Engineer: The target is an antitoxin SocA-like Panacea domain-containing protein from Hyphomicrobiales. Its site spans two helical stretches and neighbouring loops, and the binder is a nanobody.

Target sequence: MAYDPRTIANVVLEIAESKGVKITNLSLNKILYFMHAWYLARNQRPLIEAKIEAWDYGPVIREVYSEFKHLGANEINCRALRFDVDKLKKVLCEDNISNADLIFINDQFSRYGHMGARKLVSISHEQGGPWDVVYNRSGRINPGMEISNELIQAYFDKQTRH

Starting nanobody: EVQLVESGGGLVQPGGSLRLSCAASGFRSFLIALIGWVRRAPGKGEELVAYIQPIDNITWYADSVKGRFTISADISKNTAYLQMNSLRVEDTAVYYCARLMLTESGGIRVSYWGQGTLVTVSS

Predicted starting complex, target first:
């Protein structure tokens, strides 16, 4: 039941526009990470069907980063697209999402969406957290710097539920 | 493809009531959308009447209609409603359902327009 990361990114951007909140590529990737992490803890299954990587400025979903890298640090004012093999063109990433999952995403947006990018990076870097373990402690043993769902779930299971 | 289809307009006497409906389709997520009504009276500009964001049950009303109109949503039908009570001649207008966006400055922009439905209030 995990979703395409670009579909969840587009939902986050829609919520942001409905609430008048500015979102950048950096903040978007951190917001998605935290939504995915709490979803794992709450539901014991992934929200997002993607590899999450430990980069210098925190967790990143490469598919989402790539969609918006052309904007640099600017506000995202467009949507993620993907190639549709039947139509032979790029289309919006707009898979159906259950109302229960939309409510979850909206609740997480209320927690993280108004934070500045620097704050989001800071909390993603928490000592002993999933990013820290991979980025600072994995070295050459973890090529590609993947932050696994198992590591994320184990860490966030220990936290007070949101 | 987003589509907004209004219904429920018509002729009514002053003091009467009407209920406008806006059926939304092509919305991946009606629940998180900001939906409202904009009206245009003959010879006048556009006036934002009311809006709702269903997921948080956030509503807003123009001063000209506050206390008389009520906006609501039925998520199961992807439909927004405008209950218009105590209608006045000055409420005569074409009413457009609209999907809205908030700007950082607190302004409103319309991203999608419905076709409009005429409400006429006269004796």
């Amino acid at each position: 039941m995990a979703y395409d990361p670009r579909t969840i990114a587009n939902v986050v951007l829609e919520i942001a526009e409905s609430k008048g909140v500015k979102i950048t590529n950096l903040s978007l990737n951190k917001i998605l990470y935290f939504m995915h992490a709490w979803y794992l803890a709450r539901n014991q299954r992934p929200l997002i069907e993607a590899k999450i990587e430990a980069w210098d400025y925190g967790p990143v979903i490469r598919e989402v980063y790539s969609e918006f890298k052309h904007l640099g640090a600017n506000e995202i004012n467009c949507r993620a697209l993907r190639f549709d093999v039947d139509k032979l063109k790029k289309v919006l990433c707009e898979d159906n999402i259950s109302n229960a999952d939309l409510i979850f995403i909206n609740d997480q947006f209320s927690r993280y969406g108004h934070m500045g990018a620097r704050k989001l990076v800071s909390i993603s870097h928490e000592q002993g957290g999933p990013w820290d373990v991979v980025y600072n402690r994995s070295g050459r043993i973890n090529p590609g710097m993947e932050i696994s769902n198992e590591l994320i779930q184990a860490y966030f299971d220990k936290q007070t539920r949101h | 493809e987003v589509q907004l289809v209004e219904s429920g307009g018509g002729l009514v006497q002053p003091g009467g009531s009407l209920r406008l409906s806006c059926a939304a389709s092509g919305f991946r997520s009606f629940l998180i959308a900001l939906i409202g009504w904009v009206r245009r009276a003959p010879g006048k500009g556009e006036e934002l009447v009311a809006y709702i964001q269903p997921i948080d049950n956030i509503t807003w009303y123009a001063d000209s209609v506050k206390g008389r109109f009520t906006i609501s949503a039925d998520i199961s039908k992807n439909t927004a409603y405008l209950q218009m009570n105590s209608l006045r001649v000055e409420d005569t207008a074409v009413y457009y359902c609209a999907r809205l966006m908030l700007t950082e400055s607190g302004g409103i922009r319309v991203s999608y327009w419905g076709q409009g439905t005429l409400v006429t209030v006269s004796s």

How do they meet?

Analyst: All structures and outcomes here are computed predictions about the interface, not measurements. Numbering is sequential along each chain, with no antibody scheme. In CDR1, Leu31 and Ile32 cover hydrophobic helix residues, and Arg28 pairs with target Glu14. In CDR2, Ile55 rests on target Ile103 and Asn106, while Gln53 and Asp56 engage target Lys19. CDR3 runs past target Glu17.

Engineer: What does S111L do?

Analyst: Predicted affinity decreases sharply. Ser111 in CDR3 has no lasting target contact, and with leucine the nanobody cannot be placed reliably. The contacts don't explain the loss.

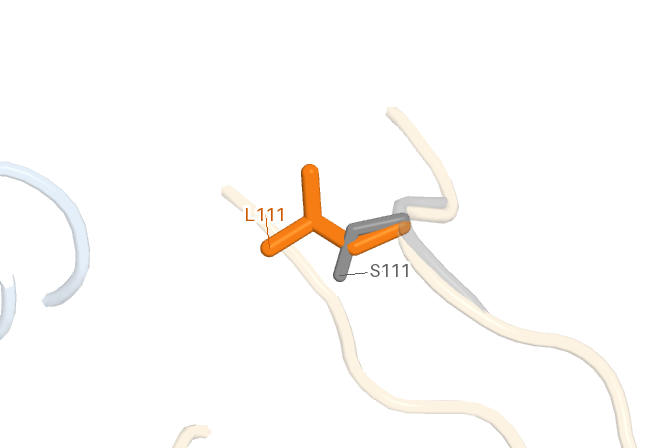
S111L overlaid on the earlier pose, with the old side chain gray and the new one orange; target residues, blue in other close-ups, are too distant to draw. The close-ups each come from a single predicted structure, whose polar contacts are dashed; the text goes by what most predictions agree on, which may be fewer bonds.

Engineer: And M101L?

Analyst: That design is expected to be a weaker binder. Met101 in CDR3 only grazes target Glu17. Leucine packs against it, and binder Arg109 gains a salt bridge to it, but binder Leu102 loses its backbone hydrogen bond there. That loss may outweigh the gains.

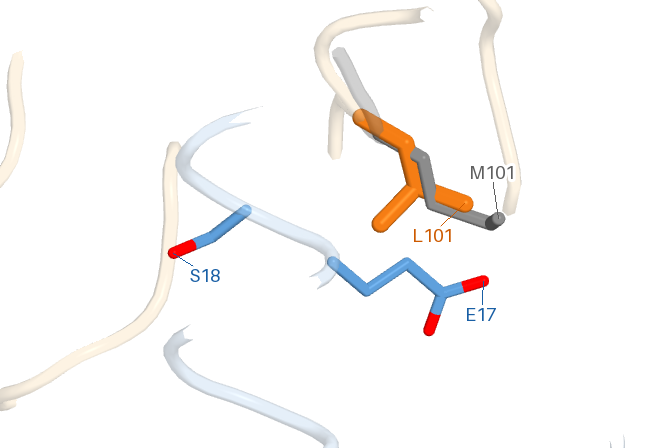
M101L beside target Glu17 and Ser18.

Engineer: What about I55L with R99Y?

Analyst: Computed binding goes down steeply. Beforehand, binder Ile55 lies against target Ile103 and Asn106, and Arg99 in CDR3 brushes target Glu14. Afterwards no dependable pose emerges. Altered branching or the lost positive charge could be responsible.

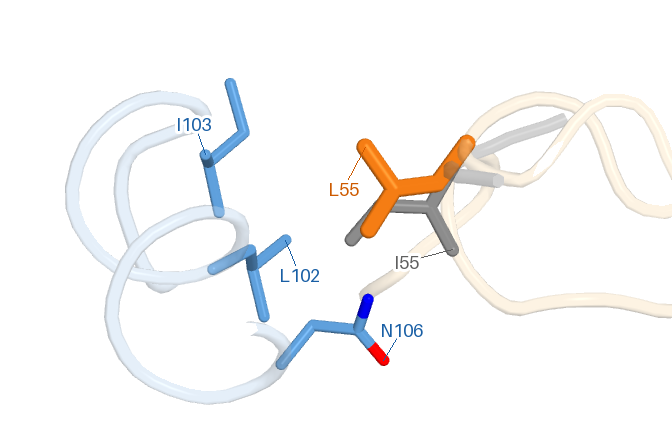
I55L with target Leu102, Ile103 and Asn106.

Engineer: How does R28F fare?

Analyst: It is predicted to be beneficial and becomes the current lead. This CDR1 position gives up its salt bridge to target Glu14, keeps contact with target Glu94, and adds packing on target Thr7, Asn10 and Val11. A flat, nonpolar ring seems to cover this helix face better than a flexible, charged arginine.

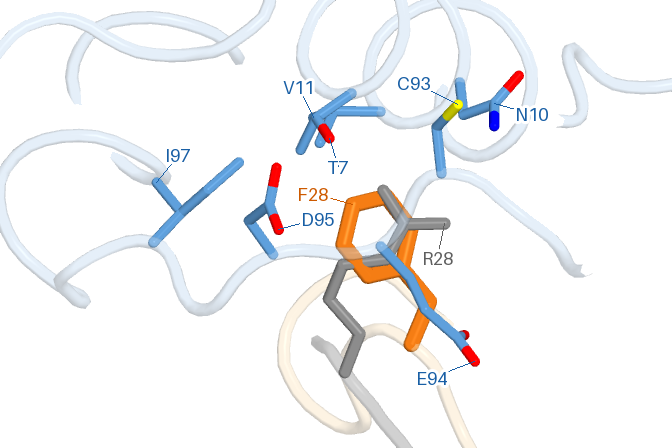
R28F among target Thr7, Asn10, Val11 and Glu94.

Engineer: Suppose A33S and L102D are added.

Analyst: The nanobody is much less likely to bind, by the model, and its placement is uncertain. In the current lead, Ala33 in CDR1 skims target Ser18, while Leu102 in CDR3 bonds to the backbone of target Glu17 and lies along Ser18 and Lys19. Aspartate might be repelled by that glutamate, though its effect isn't isolated.

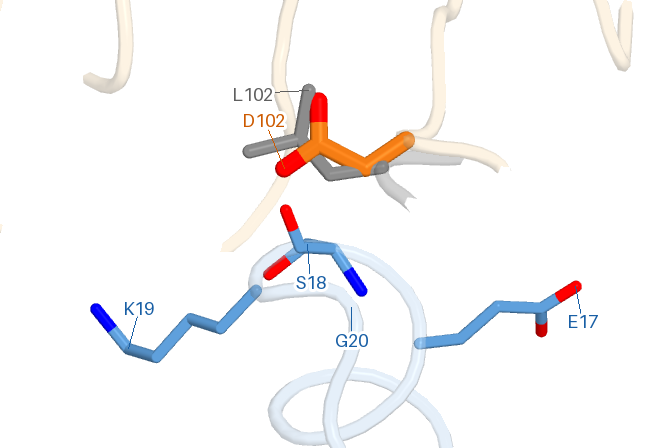
L102D near target Glu17, Ser18, Lys19 and Gly20.

Engineer: What happens with I55P and E104D?

Analyst: The pair is predicted to be strongly deleterious. Binder Ile55 normally meets target Ile103 and Asn106, and Glu104 in CDR3 hydrogen-bonds to the backbone of target Lys22. The new contacts are unclear. Proline could distort CDR2, or the shorter aspartate could fall out of reach.

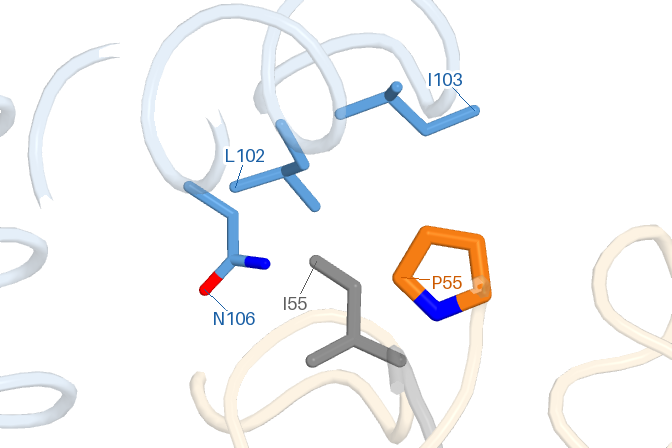
I55P beside target Leu102, Ile103 and Asn106.

Engineer: And L31D with I55H?

Analyst: A far weaker binder is expected, with no trustworthy pose. Binder Leu31 covers target Asn99 and Leu102 in the current lead, and binder Ile55 covers target Ile103. Burying charged or polar groups on this largely greasy patch probably costs hydration with little in return.

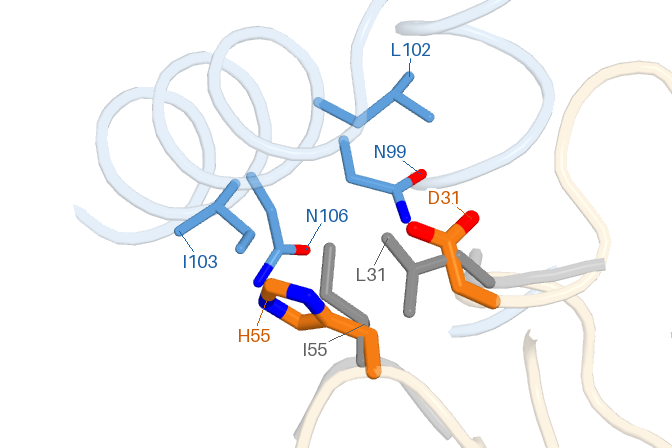
L31D and I55H overlaid on the earlier pose, with target Asn99, Leu102, Ile103 and Asn106.

Engineer: What of F28H plus D56K?

Analyst: Predicted affinity decreases greatly, and the model settles on no arrangement. Histidine puts a more polar ring where binder Phe28 meets target Val11. Binder Asp56 has a salt bridge to target Lys19 and a hydrogen bond to target Asn106, so lysine would bring like charges together. Either change may contribute.

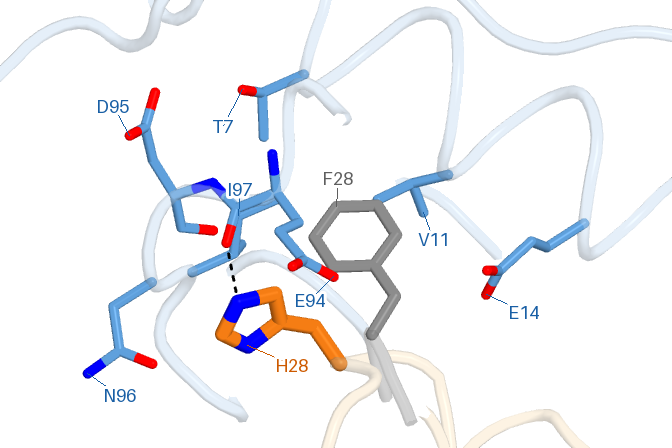
F28H with target Thr7, Val11, Glu14 and Glu94.

Engineer: How about L34V?

Analyst: Computed binding goes down. Leu34 in CDR1 rests on target Ser18, which the shorter valine scarcely reaches. Hydrogen bonds from binder Ile32, Gln53 and Leu102 to target Ser18, Lys19 and Glu17 also vanish, suggesting that leucine helps seat all three loops.

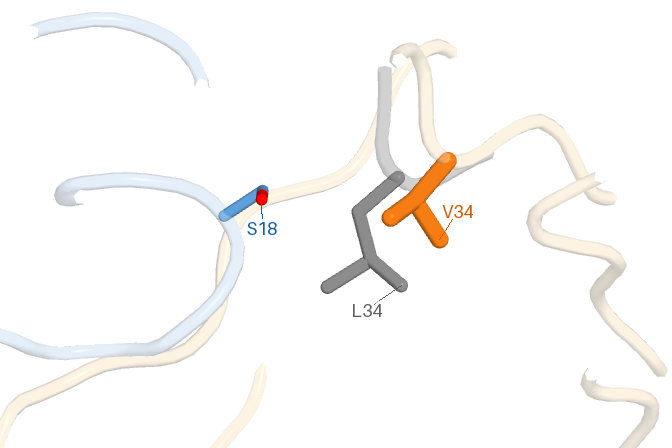
L34V next to target Ser18.

Engineer: And I55Q together with L102Y?

Analyst: By the model, this design is far less likely to bind, and its contacts can't be assigned. Glutamine brings a polar amide to isoleucine's spot on target Ile103, while tyrosine may crowd leucine's spot on target Ser18 and Lys19. The effects can't be separated.

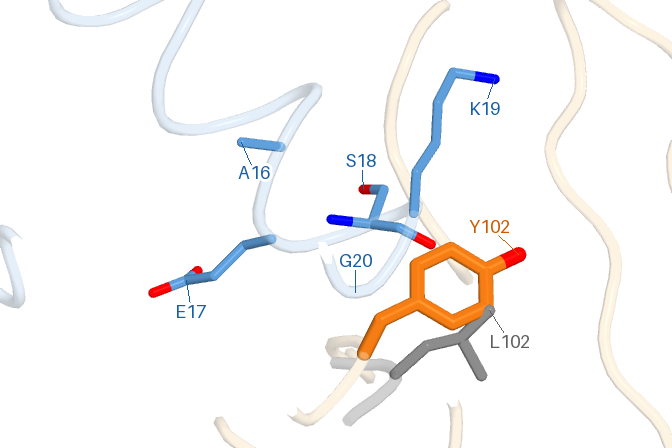
L102Y overlaid on the earlier pose, with target Ala16 through Gly20.

Engineer: What do M101R and L102P do?

Analyst: Together they are predicted to be neutral, so neither is kept. Binder Arg101 adds a salt bridge to methionine's packing on target Glu17. Proline, which has no backbone NH, loses the hydrogen bond to that glutamate but spreads onto target Gly20. With some CDR1 packing also gone, gains and losses may cancel.

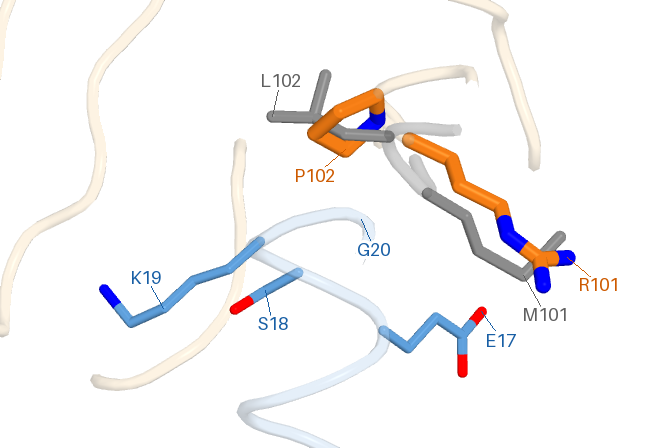
M101R and L102P along target Glu17 through Gly20.

Engineer: What about L31W?

Analyst: It is expected to be a much weaker binder. Leucine fits against target Asn99 and Leu102, whereas tryptophan yields no credible complex. The larger ring may lack room.

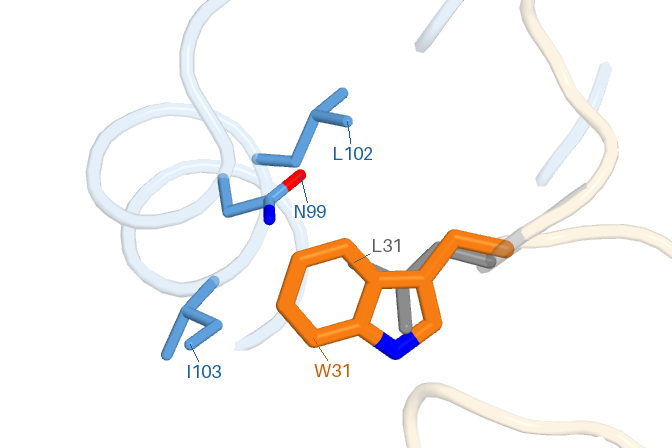
L31W beside target Asn99, Leu102 and Ile103.

Engineer: And I55M?

Analyst: Computed binding goes down a long way. Methionine keeps isoleucine's contacts with target Ile103 and Asn106 and adds target Leu102. However, binder Leu31 leaves target Asn99, and binder Ile32 loses target Val11 and its hydrogen bond to Ser18. The longer chain may displace CDR1.

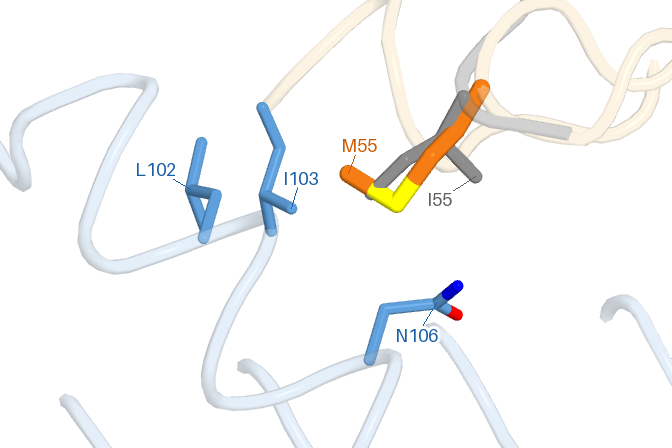
I55M with target Leu102, Ile103 and Asn106.

Engineer: How do F28T and L102V fare?

Analyst: Predicted affinity decreases. Threonine gives up the ring's broad packing and only brushes target Glu94. Valine preserves the backbone bond to target Glu17, though other binder contacts with target Ser18 and Lys19 disappear. Losing the ring is a plausible but unproven cause.

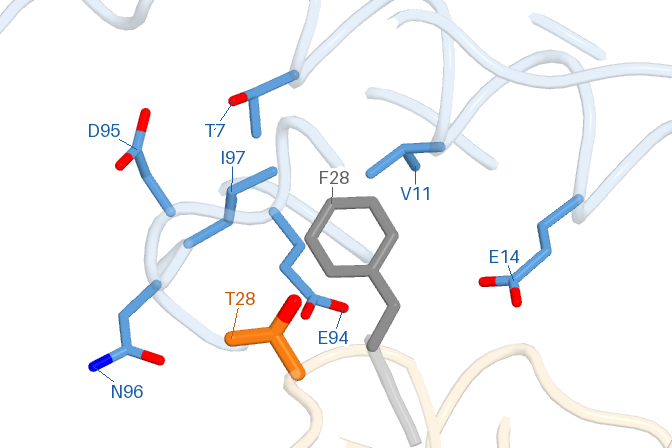
F28T near target Thr7, Val11, Glu14 and Glu94.

Engineer: What does L102N do?

Analyst: It is predicted to be deleterious. Asparagine hydrogen-bonds to the backbone of target Ser18 and still touches Lys19, but leucine's backbone bond to target Glu17 is gone. Binder Ile32 and Leu34 also lose contacts, so the new bond apparently doesn't compensate.

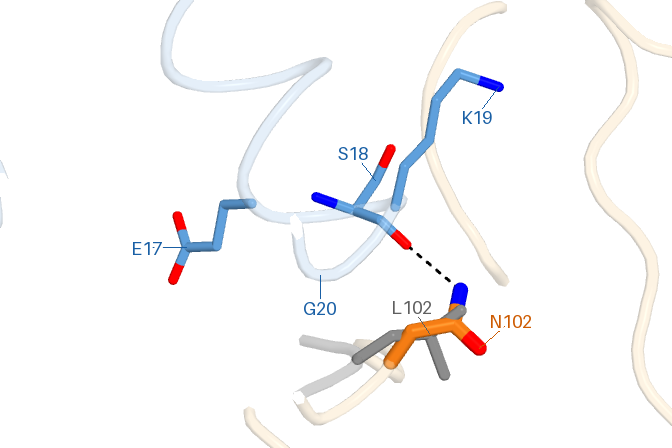
L102N beside target Glu17 through Gly20.

Engineer: And Q53L with I55V?

Analyst: Predicted affinity increases, and both join R28F in the current lead. Binder Leu53 replaces glutamine's hydrogen bond to target Lys19 with packing, presumably along lysine's hydrocarbon stem. Valine retains isoleucine's branching near the backbone and its contacts with target Ile103 and Asn106. Neither change can be credited alone.

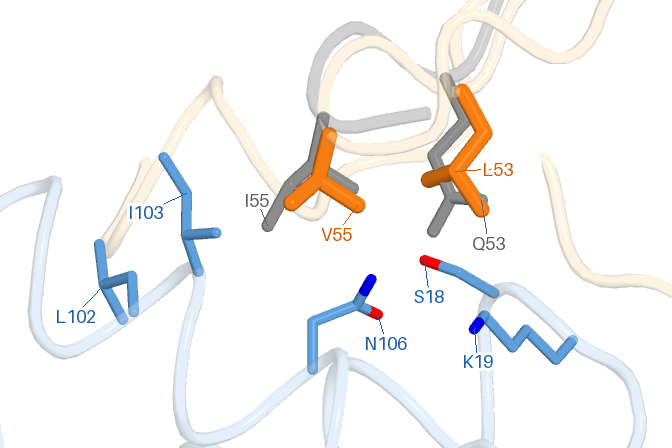
Q53L and I55V with target Ser18, Lys19, Leu102, Ile103 and Asn106.

Engineer: What about F28I?

Analyst: Computed binding is about unchanged, so phenylalanine stays. Its ring touches target Asn10, Val11 and Glu94, while isoleucine touches target Asn10, Glu14 and Leu92. Binder Arg99 gains a salt bridge to target Glu17, and binder Leu53 loses target Lys19. An aromatic ring appears optional here.

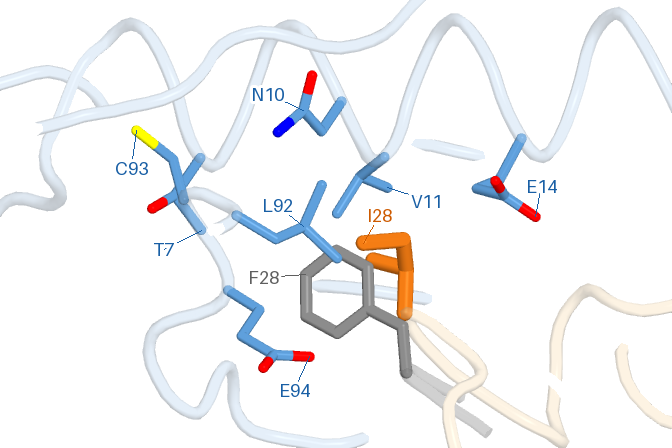
F28I among target Asn10, Val11, Glu14, Leu92 and Glu94.

Engineer: And L102N combined with S111L?

Analyst: This design is expected to be a stronger binder, and both changes are kept. Beforehand, binder Leu102 touches only target Lys19, and binder Ser111 has no stable partner. Asparagine keeps that contact and bonds to the backbones of target Glu17 and Ser18. Binder Leu111 packs against that glutamate, and binder Arg99 forms a salt bridge with it. Each change alone is predicted to be deleterious in an earlier design, so the benefit may depend on their pairing, the intervening changes, or both.

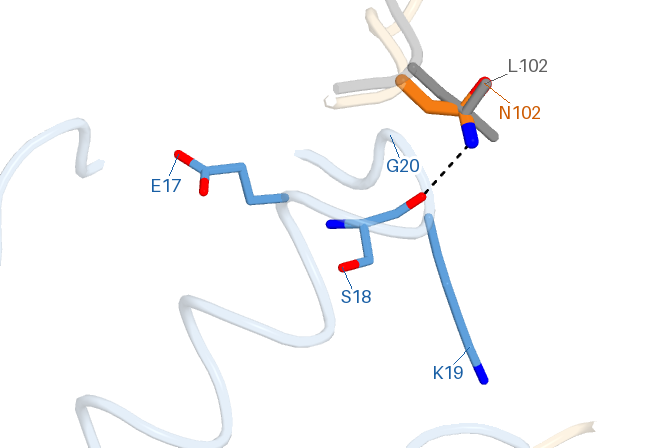
L102N with target Glu17, Ser18, Lys19 and Gly20.

Engineer: Which design is best overall?

Analyst: The one carrying R28F, Q53L, I55V, L102N and S111L. Its interface is confidently modelled, and its predicted affinity is far above the start's.

Final nanobody: EVQLVESGGGLVQPGGSLRLSCAASGFFSFLIALIGWVRRAPGKGEELVAYILPVDNITWYADSVKGRFTISADISKNTAYLQMNSLRVEDTAVYYCARLMNTESGGIRVLYWGQGTLVTVSS

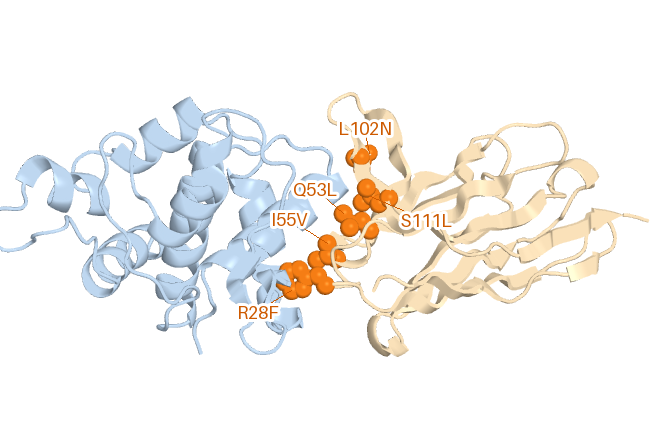
The final complex, with the target pale blue, the binder pale orange and changed side chains as orange spheres.

Engineer: So what does this target want from a binder?

Analyst: The predictions favor well-fitted hydrophobic side chains on the helices. In CDR1, that means phenylalanine or isoleucine at 28, with Leu31, Ile32 and Leu34. In CDR2, they favor valine or isoleucine at 55 against target Ile103, with Leu53 and acidic Asp56 around target Lys19. In CDR3, they favor Arg99 pairing with target Glu14 and Glu17, Met101 packing, and Asn102 bonding to the target backbone when accompanied by Leu111.

They disfavor tryptophan at binder position 31, methionine at 55 and the shorter valine at 34. Polar residues at 28, 31 or 55 and a positive charge at 56 also look risky, though that evidence comes from paired changes. An added contact is a poor bargain in these predictions when it costs backbone hydrogen bonds around target Glu17 and Ser18.